User: What does it take to grip the bacterial ethanolamine utilization protein EutN, at a site where a strand edge and greasy side chains lie among charged ones?

Target: MILARVVGNVFCTIKHPALTGCRLLRVAPENGGPELVAVDIVRAGPGDLVIVQNEGNAARQITGREDIPARQVIVGVVDSIHREA

Starting minibinder: QRRDFLRRYARFNVAYNSRKGPETVVFKIRFSRTFKRKARNVRRGSGMSKRERRRFFRGMRRTMRDLVEEEGGVLSGRGARRAFLAMEDAMDF

Computed backbone of the complex, before any changes:
């Protein structure tokens, strides 16, 4: 599980059938490393700070689709962070 | 559908000490229903190996530390544990 920033959408001319109805986003890990493609189930957008489940069979376990070719799932969006006095 | 991913925010407070005294950072995090169900199953130990549970807890603690560091804060090991427990309660389990 990692913290990442949404950097853009992914557009495919031909989608794998298991990705039908799935939104795909490019995410940049906050701690560094290469961009990843993740299935979005929380309607994140570019610039959003997101929580990505990337361990084990996360995409299959969370989507219920055994044949899904994606390995990362956006499971949370950080909508706000602020200090209180 | 749309209601599933827009269900309730997890709103939780993380307290830490700064030079000026204690500060509280408030997080509003929107989790999917399917992820909340997985987190509940991990807490209960249902349908998951000990190795998978350890990885989930480690991942959650690291994520909480990274969130506080995004705001310029620092969490102790005890602070990260308390932040995780606060988030768990806010996810309505």
């Amino acid at each position: 599980m990692i913290l990442a920033r949404v950097v853009g959408n992914v557009f495919c001319t031909i989608k794998h059938p298991a990705l039908t109805g799935c939104r795909l986003l490019r995410v940049a890990p906050e701690n560094g490393g290469p961009e990843l493609v993740a299935v979005d189930i929380v309607r994140a957008g570019p610039g959003d700070l997101v929580i990505v489940q990337n361990e084990g069979n996360a995409a299959r376990q969370i989507t219920g689709r055994e044949d899904i070719p994606a390995r990362q799932v956006i499971v949370g969006v950080v909508d706000s962070i602020h200090r209180e006095a | 559908q749309r209601r599933d991913f827009l269900r309730r925010y997890a709103r939780f407070n993380v307290a830490y000490n700064s030079r000026k005294g204690p500060e509280t950072v408030v997080f509003k995090i929107r989790f999917s229903r399917t992820f909340k169900r997985k987190a509940r199953n991990v807490r209960r130990g249902s349908g998951m190996s000990k190795r998978e549970r350890r990885r989930f807890f480690r991942g959650m603690r690291r994520t909480m530390r990274d969130l506080v560091e995004e705001e310029g804060g620092v969490l102790s090991g005890r602070g990260a544990r308390r932040a995780f427990l606060a988030m768990e309660d806010a996810m309505d389990f």

Reply: A binder has to satisfy backbone hydrogen bonds and cover nonpolar surface without stranding charges. Every structure and effect here is computed, and none is confirmed by experiment. Each variant is compared with its parent, the best design so far.

User: The binder's Glu70, in helix 2, salt-bridges the target's Arg5 and lies near its Glu30. Should E70V count as a gain of binding?

Reply: Yes, a predicted gain, so it becomes the parent. Val70 packs against the target's Leu49. Removing repulsion and adding nonpolar contact probably outweigh the lost bridge.

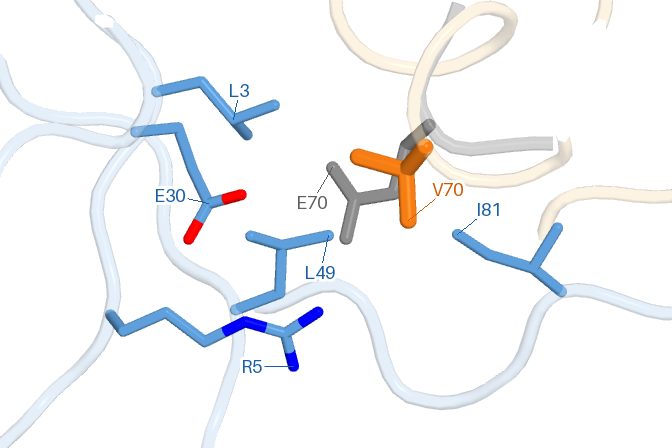
E70V near the target's Arg5, Glu30 and Leu49, with the old side chain gray, the new orange and target residues blue. These views use one predicted model apiece and draw its polar contacts as dashes; the description keeps to bonds found in a majority of the models.

User: Phe31, in binder strand 2, contacts the target's Ile51 and Gly76; Asp66, in helix 2, meets its Leu3 and Asn31. Claim: F31A with D66P binds about like the parent. True or false?

Reply: False; predicted binding is far worse, with no reliable placement on the target. Losing the ring or distorting the helix with proline could each be responsible.

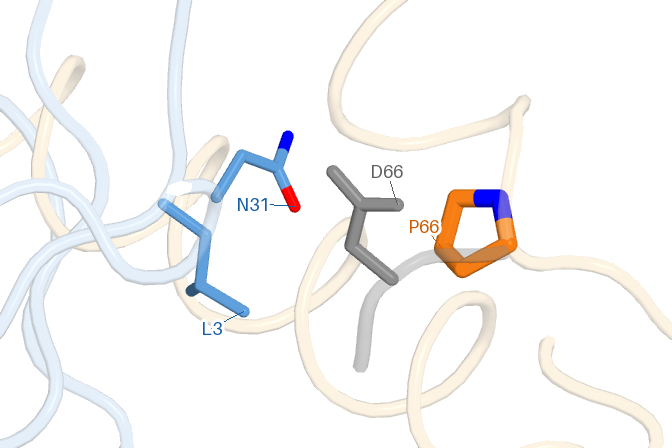
D66P laid onto the parent's pose, by the target's Leu3 and Asn31.

User: The binder's Thr24, in strand 2, pairs backbones with the target's Glu84. Is T24E likely to be harmful?

Reply: Yes, the prediction is unfavorable. The pairing survives, but two carboxylates now sit close together, which may be costly here.

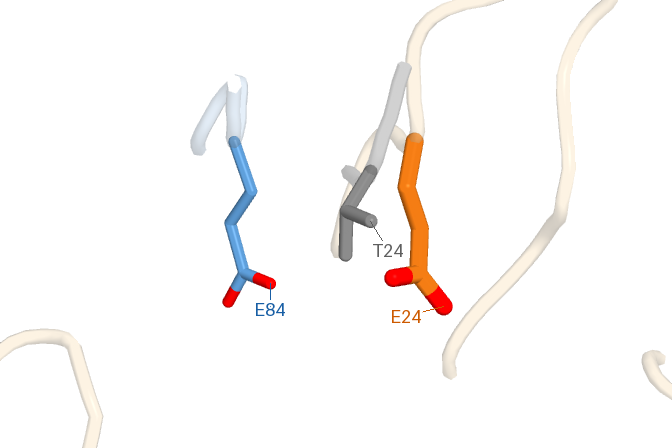
T24E beside the target's Glu84.

User: The binder's Asp66 rests on the target's Leu3 and hydrogen-bonds to its Asn31. Is D66T bad news?

Reply: Yes, modelled binding suffers. Threonine keeps Leu3 but loses the hydrogen bond, a possible cause, and the binder's Val70 shifts off the target's Leu49.

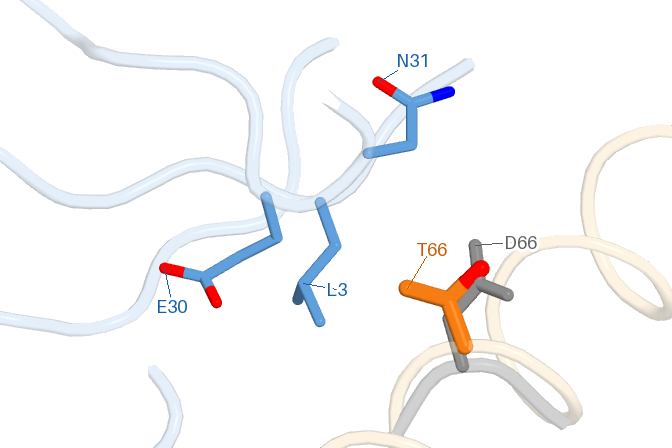
D66T near the target's Leu3, Glu30 and Asn31.

User: Ile29, in binder strand 2, touches the target's Ile51 and Val78. Would I29F bind more weakly or more strongly?

Reply: Probably neither; the predictions are roughly equal, so the parent stays. The ring keeps Val78 but leaves Ile51, apparently gaining nothing from its bulk.

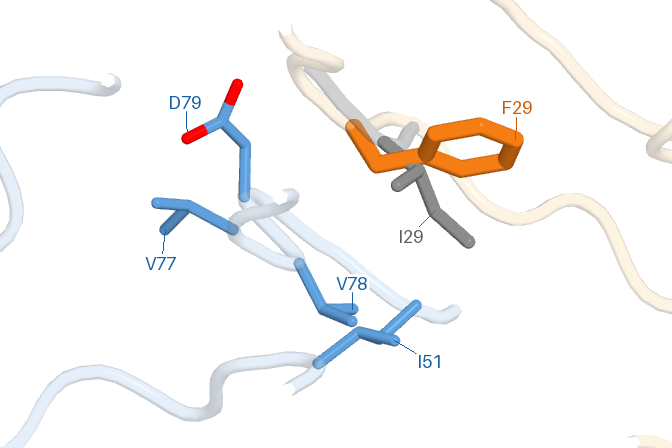
I29F near the target's Ile51 and Val78.

User: Lys38, in binder helix 1, only grazes the target's Gln53 and Gln61. Is K38Y a gain-of-binding edit?

Reply: Yes, it is predicted to gain, and joins the parent. Tyrosine lies against the target's Ala58, Gln61 and Ile62. A broad ring probably covers that helix better than a flexible, charged chain.

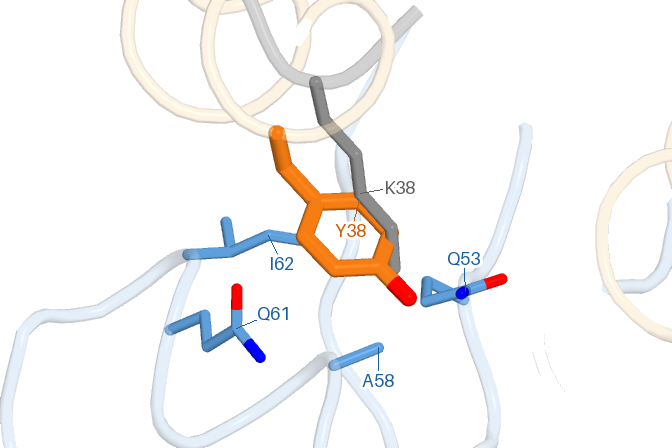
K38Y with the target's Gln53, Ala58, Gln61 and Ile62.

User: Thr63, in binder helix 2, contacts the target's Ile51. True or false: T63V and the parent bind about equally?

Reply: True, as modelled, and the edit is set aside. Valine also reaches the target's Met1 and Ile2, but the binder's Tyr9 loses a hydrogen bond to the target's Asp79, perhaps offsetting that.

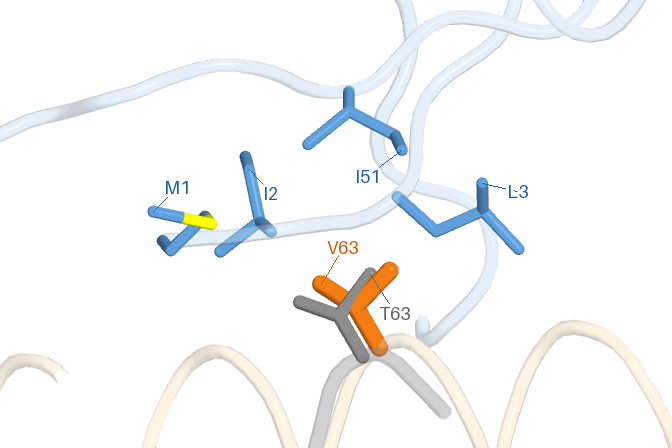
T63V among the target's Met1, Ile2, Leu3 and Ile51.

User: The binder's Arg30, in strand 2, bonds to the backbone of the target's Val42 and Val77. Glu71, in helix 2, meets the target's Ile81 and Arg83. Is R30M with E71D likely to hurt?

Reply: Yes, it is expected to. Methionine keeps the Val77 pairing but cannot bond to Val42; aspartate salt-bridges Arg83 but leaves Ile81. Either loss could matter.

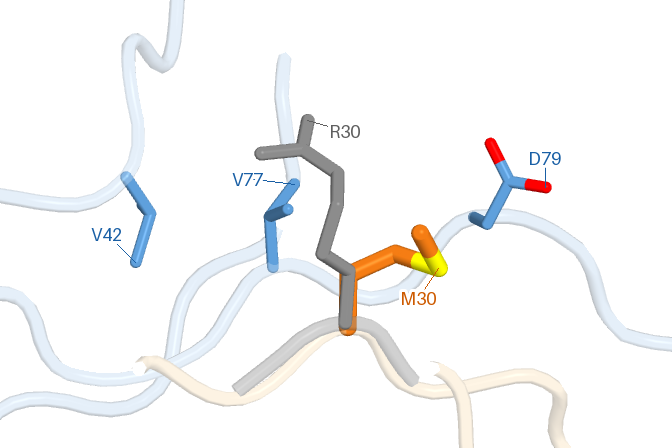
R30M near the target's Val42, Val77 and Asp79.

User: Phe35, in binder helix 1, touches the target's Met1 and Val75; Leu67, in helix 2, covers its Leu3 and Val78. Real talk, is F35Y with L67S bad news?

Reply: Yes, predicted binding falls steeply. Tyrosine keeps both contacts and adds the target's Ile62, while serine hardly reaches Leu3. Lost hydrophobic packing is my suspect, though the edits aren't separated.

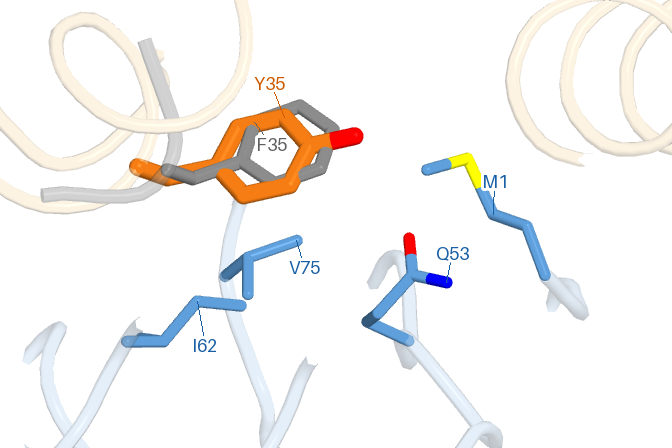
F35Y among the target's Met1, Ile62 and Val75.

User: Met48, in a binder loop, brushes the target's Gln61. Would M48N be weaker or stronger?

Reply: Neither, by prediction, so the parent stands. Asparagine only skims the target's Asn57, suggesting this side chain is peripheral.

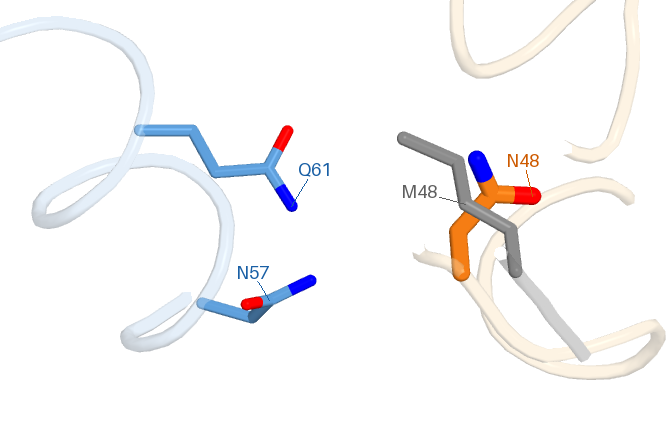
M48N near the target's Asn57 and Gln61.

User: Phe27, in binder strand 2, rests on the target's Ile81, and Tyr38 on its Ala58, Gln61 and Ile62. Does F27R with Y38F gain binding?

Reply: No, it is predicted to lose binding. Both retain those contacts, but the binder's Lys28 stops pairing with the target's Ser80. A charge beside Ile81 or the missing hydroxyl might be responsible.

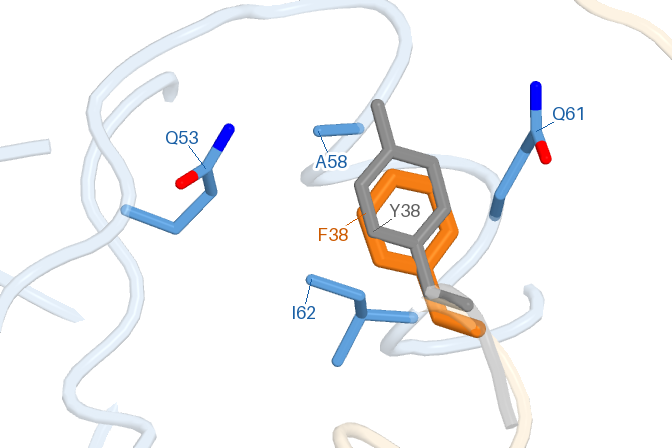
Y38F against the target's Ala58, Gln61 and Ile62.

User: In binder strand 2, Thr24 pairs with the target's Glu84, while Val26 pairs with its His82 and packs against both. Claim: T24E with V26T roughly matches the parent. True?

Reply: False; modelled binding improves, and both edits carry forward. Thr26 keeps the His82 pairing and the binder's Val25 gains contact with the target's Arg83, yet Glu24 again faces a like charge. T24E alone hurt an earlier parent, so V26T or the combination may help; the contacts don't settle why.

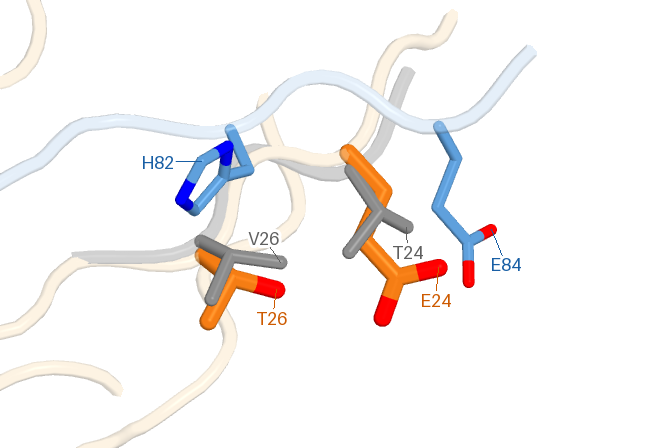
V26T and T24E beside the target's His82 and Glu84.

User: The binder's Ile29 and Thr63 both touch the target's Ile51, and Ile29 also its Val78. Is combining I29F and T63V likely to be harmful?

Reply: No, it is predicted to help, giving a new parent. Phe29 holds both Ile51 and Val78, and Val63 contacts the target's Met1, Ile2, Leu3 and Ile51. Each edit was neutral alone in earlier parents, so they may pack cooperatively.

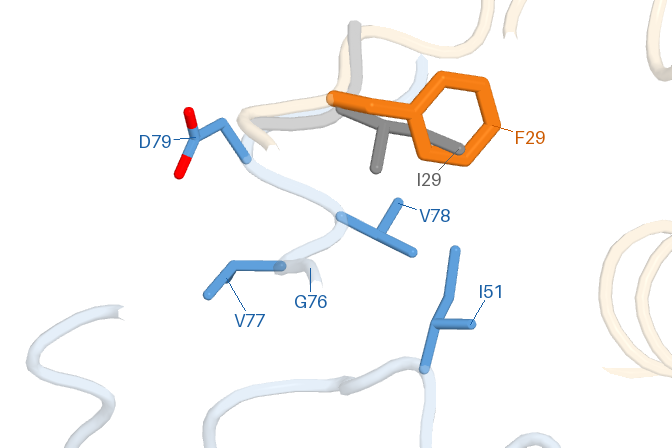
I29F with the target's Ile51 and Val78.

User: The binder's Glu24 pairs with and lies against the target's Glu84; Met60, in helix 2, scarcely reaches its Met1. Is E24R with M60W bad news?

Reply: Yes, computed binding drops. Arginine removes the like charge without forming a salt bridge, and tryptophan contacts the target's Met1 and Ile51. Other contacts disappear, including the binder's Tyr38 with the target's Gln53, so the bulky ring may disturb the fit.

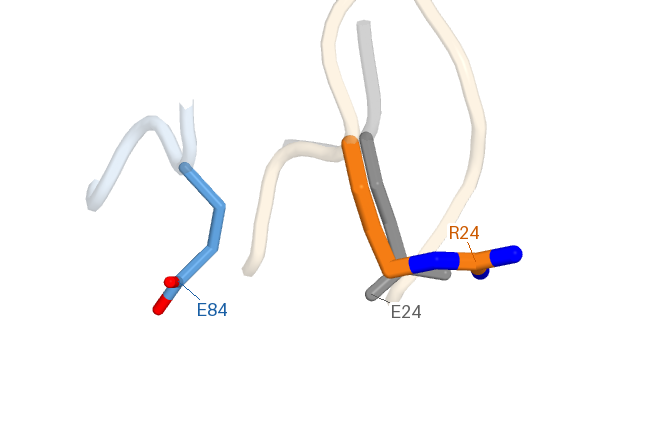
E24R beside the target's Glu84.

User: The binder's Phe31 sits on the target's Ile51 and Gly76, and Leu67 on its Leu3 and Val78. Would F31M with L67A bind more weakly or more strongly?

Reply: More weakly, the prediction says. Methionine makes only glancing contacts, alanine keeps just Leu3, and the binder's Phe29 loses its packing too. The hydrophobic cluster seems to loosen.

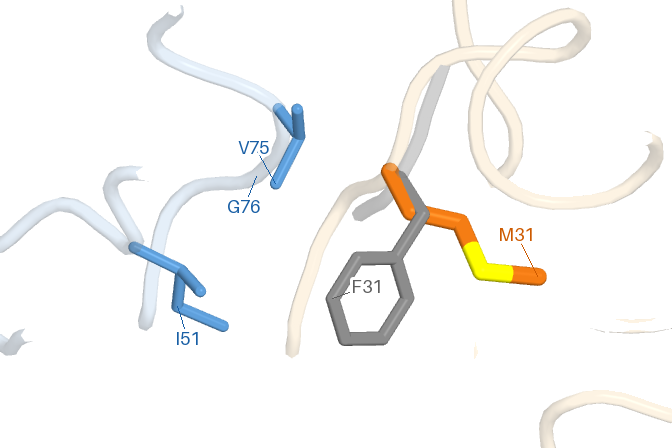
F31M near the target's Ile51, Val75 and Gly76.

User: In binder strand 2, Glu24 adjoins the target's Glu84 and Val25 touches its Arg83. Should E24H with V25Y count as a gain?

Reply: No, a predicted loss. Histidine keeps the pairing and tyrosine hydrogen-bonds to Arg83, but the binder's Arg30 loses its bonds to the backbone of the target's Val42 and Arg43, a possible cause.

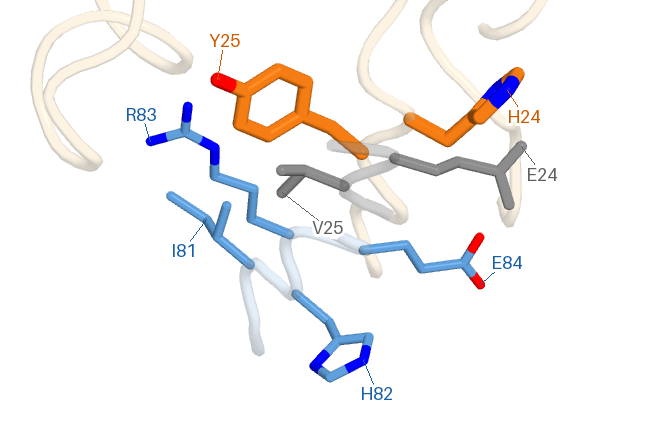
E24H and V25Y by the target's His82, Arg83 and Glu84.

User: The binder's Leu67 packs against the target's Leu3 and Val78. True or false: L67D binds about like the parent?

Reply: False; predicted binding is far worse, and no dependable pose emerges. Burying a carboxylate on this greasy patch is probably very costly.

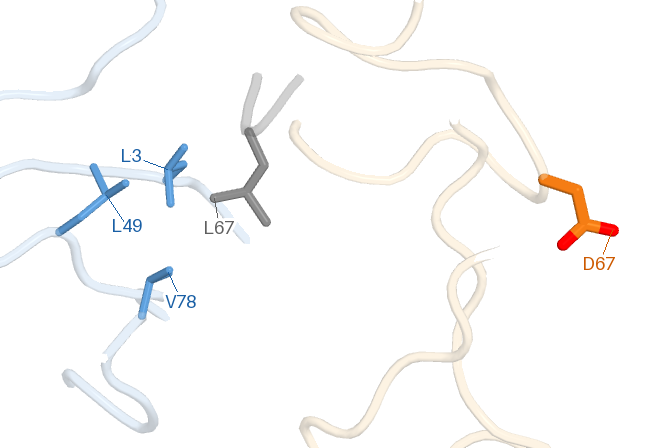
L67D laid onto the parent's pose, by the target's Leu3, Leu49 and Val78.

User: Which design comes out best?

Reply: The one carrying E70V, K38Y, T24E, V26T, I29F and T63V. It is predicted to bind far better than the start, with a confidently modelled interface.

Final sequence: QRRDFLRRYARFNVAYNSRKGPEEVTFKFRFSRTFKRYARNVRRGSGMSKRERRRFFRGMRRVMRDLVEVEGGVLSGRGARRAFLAMEDAMDF

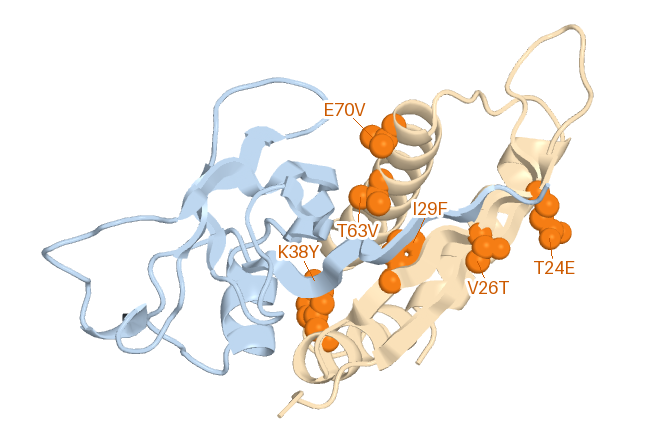
The final complex, with the target pale blue, the binder pale orange and side chains changed from the start as orange spheres.

User: So what does this target want?

Reply: The predictions favor a binder strand paired along the target's Val75 to Glu84, with hydrophobic cover for its Met1, Leu3, Ile51 and Val78. On the binder, that means Phe29 together with Val63, alongside Phe31, Phe35 and Leu67. They also favor tyrosine at 38 against the target's helix, a small nonpolar residue at 70, and Arg30 reaching the target's backbone. Thr26 with Glu24 is favored only as a pair.

They disfavor charge at binder position 67 and threonine or proline in place of Asp66. Shrinking Leu67 or replacing Phe31 also looks risky, though that evidence, like that for Arg30 and Pro66, comes from paired edits. Extra contacts or a removed like charge do not guarantee better predicted binding.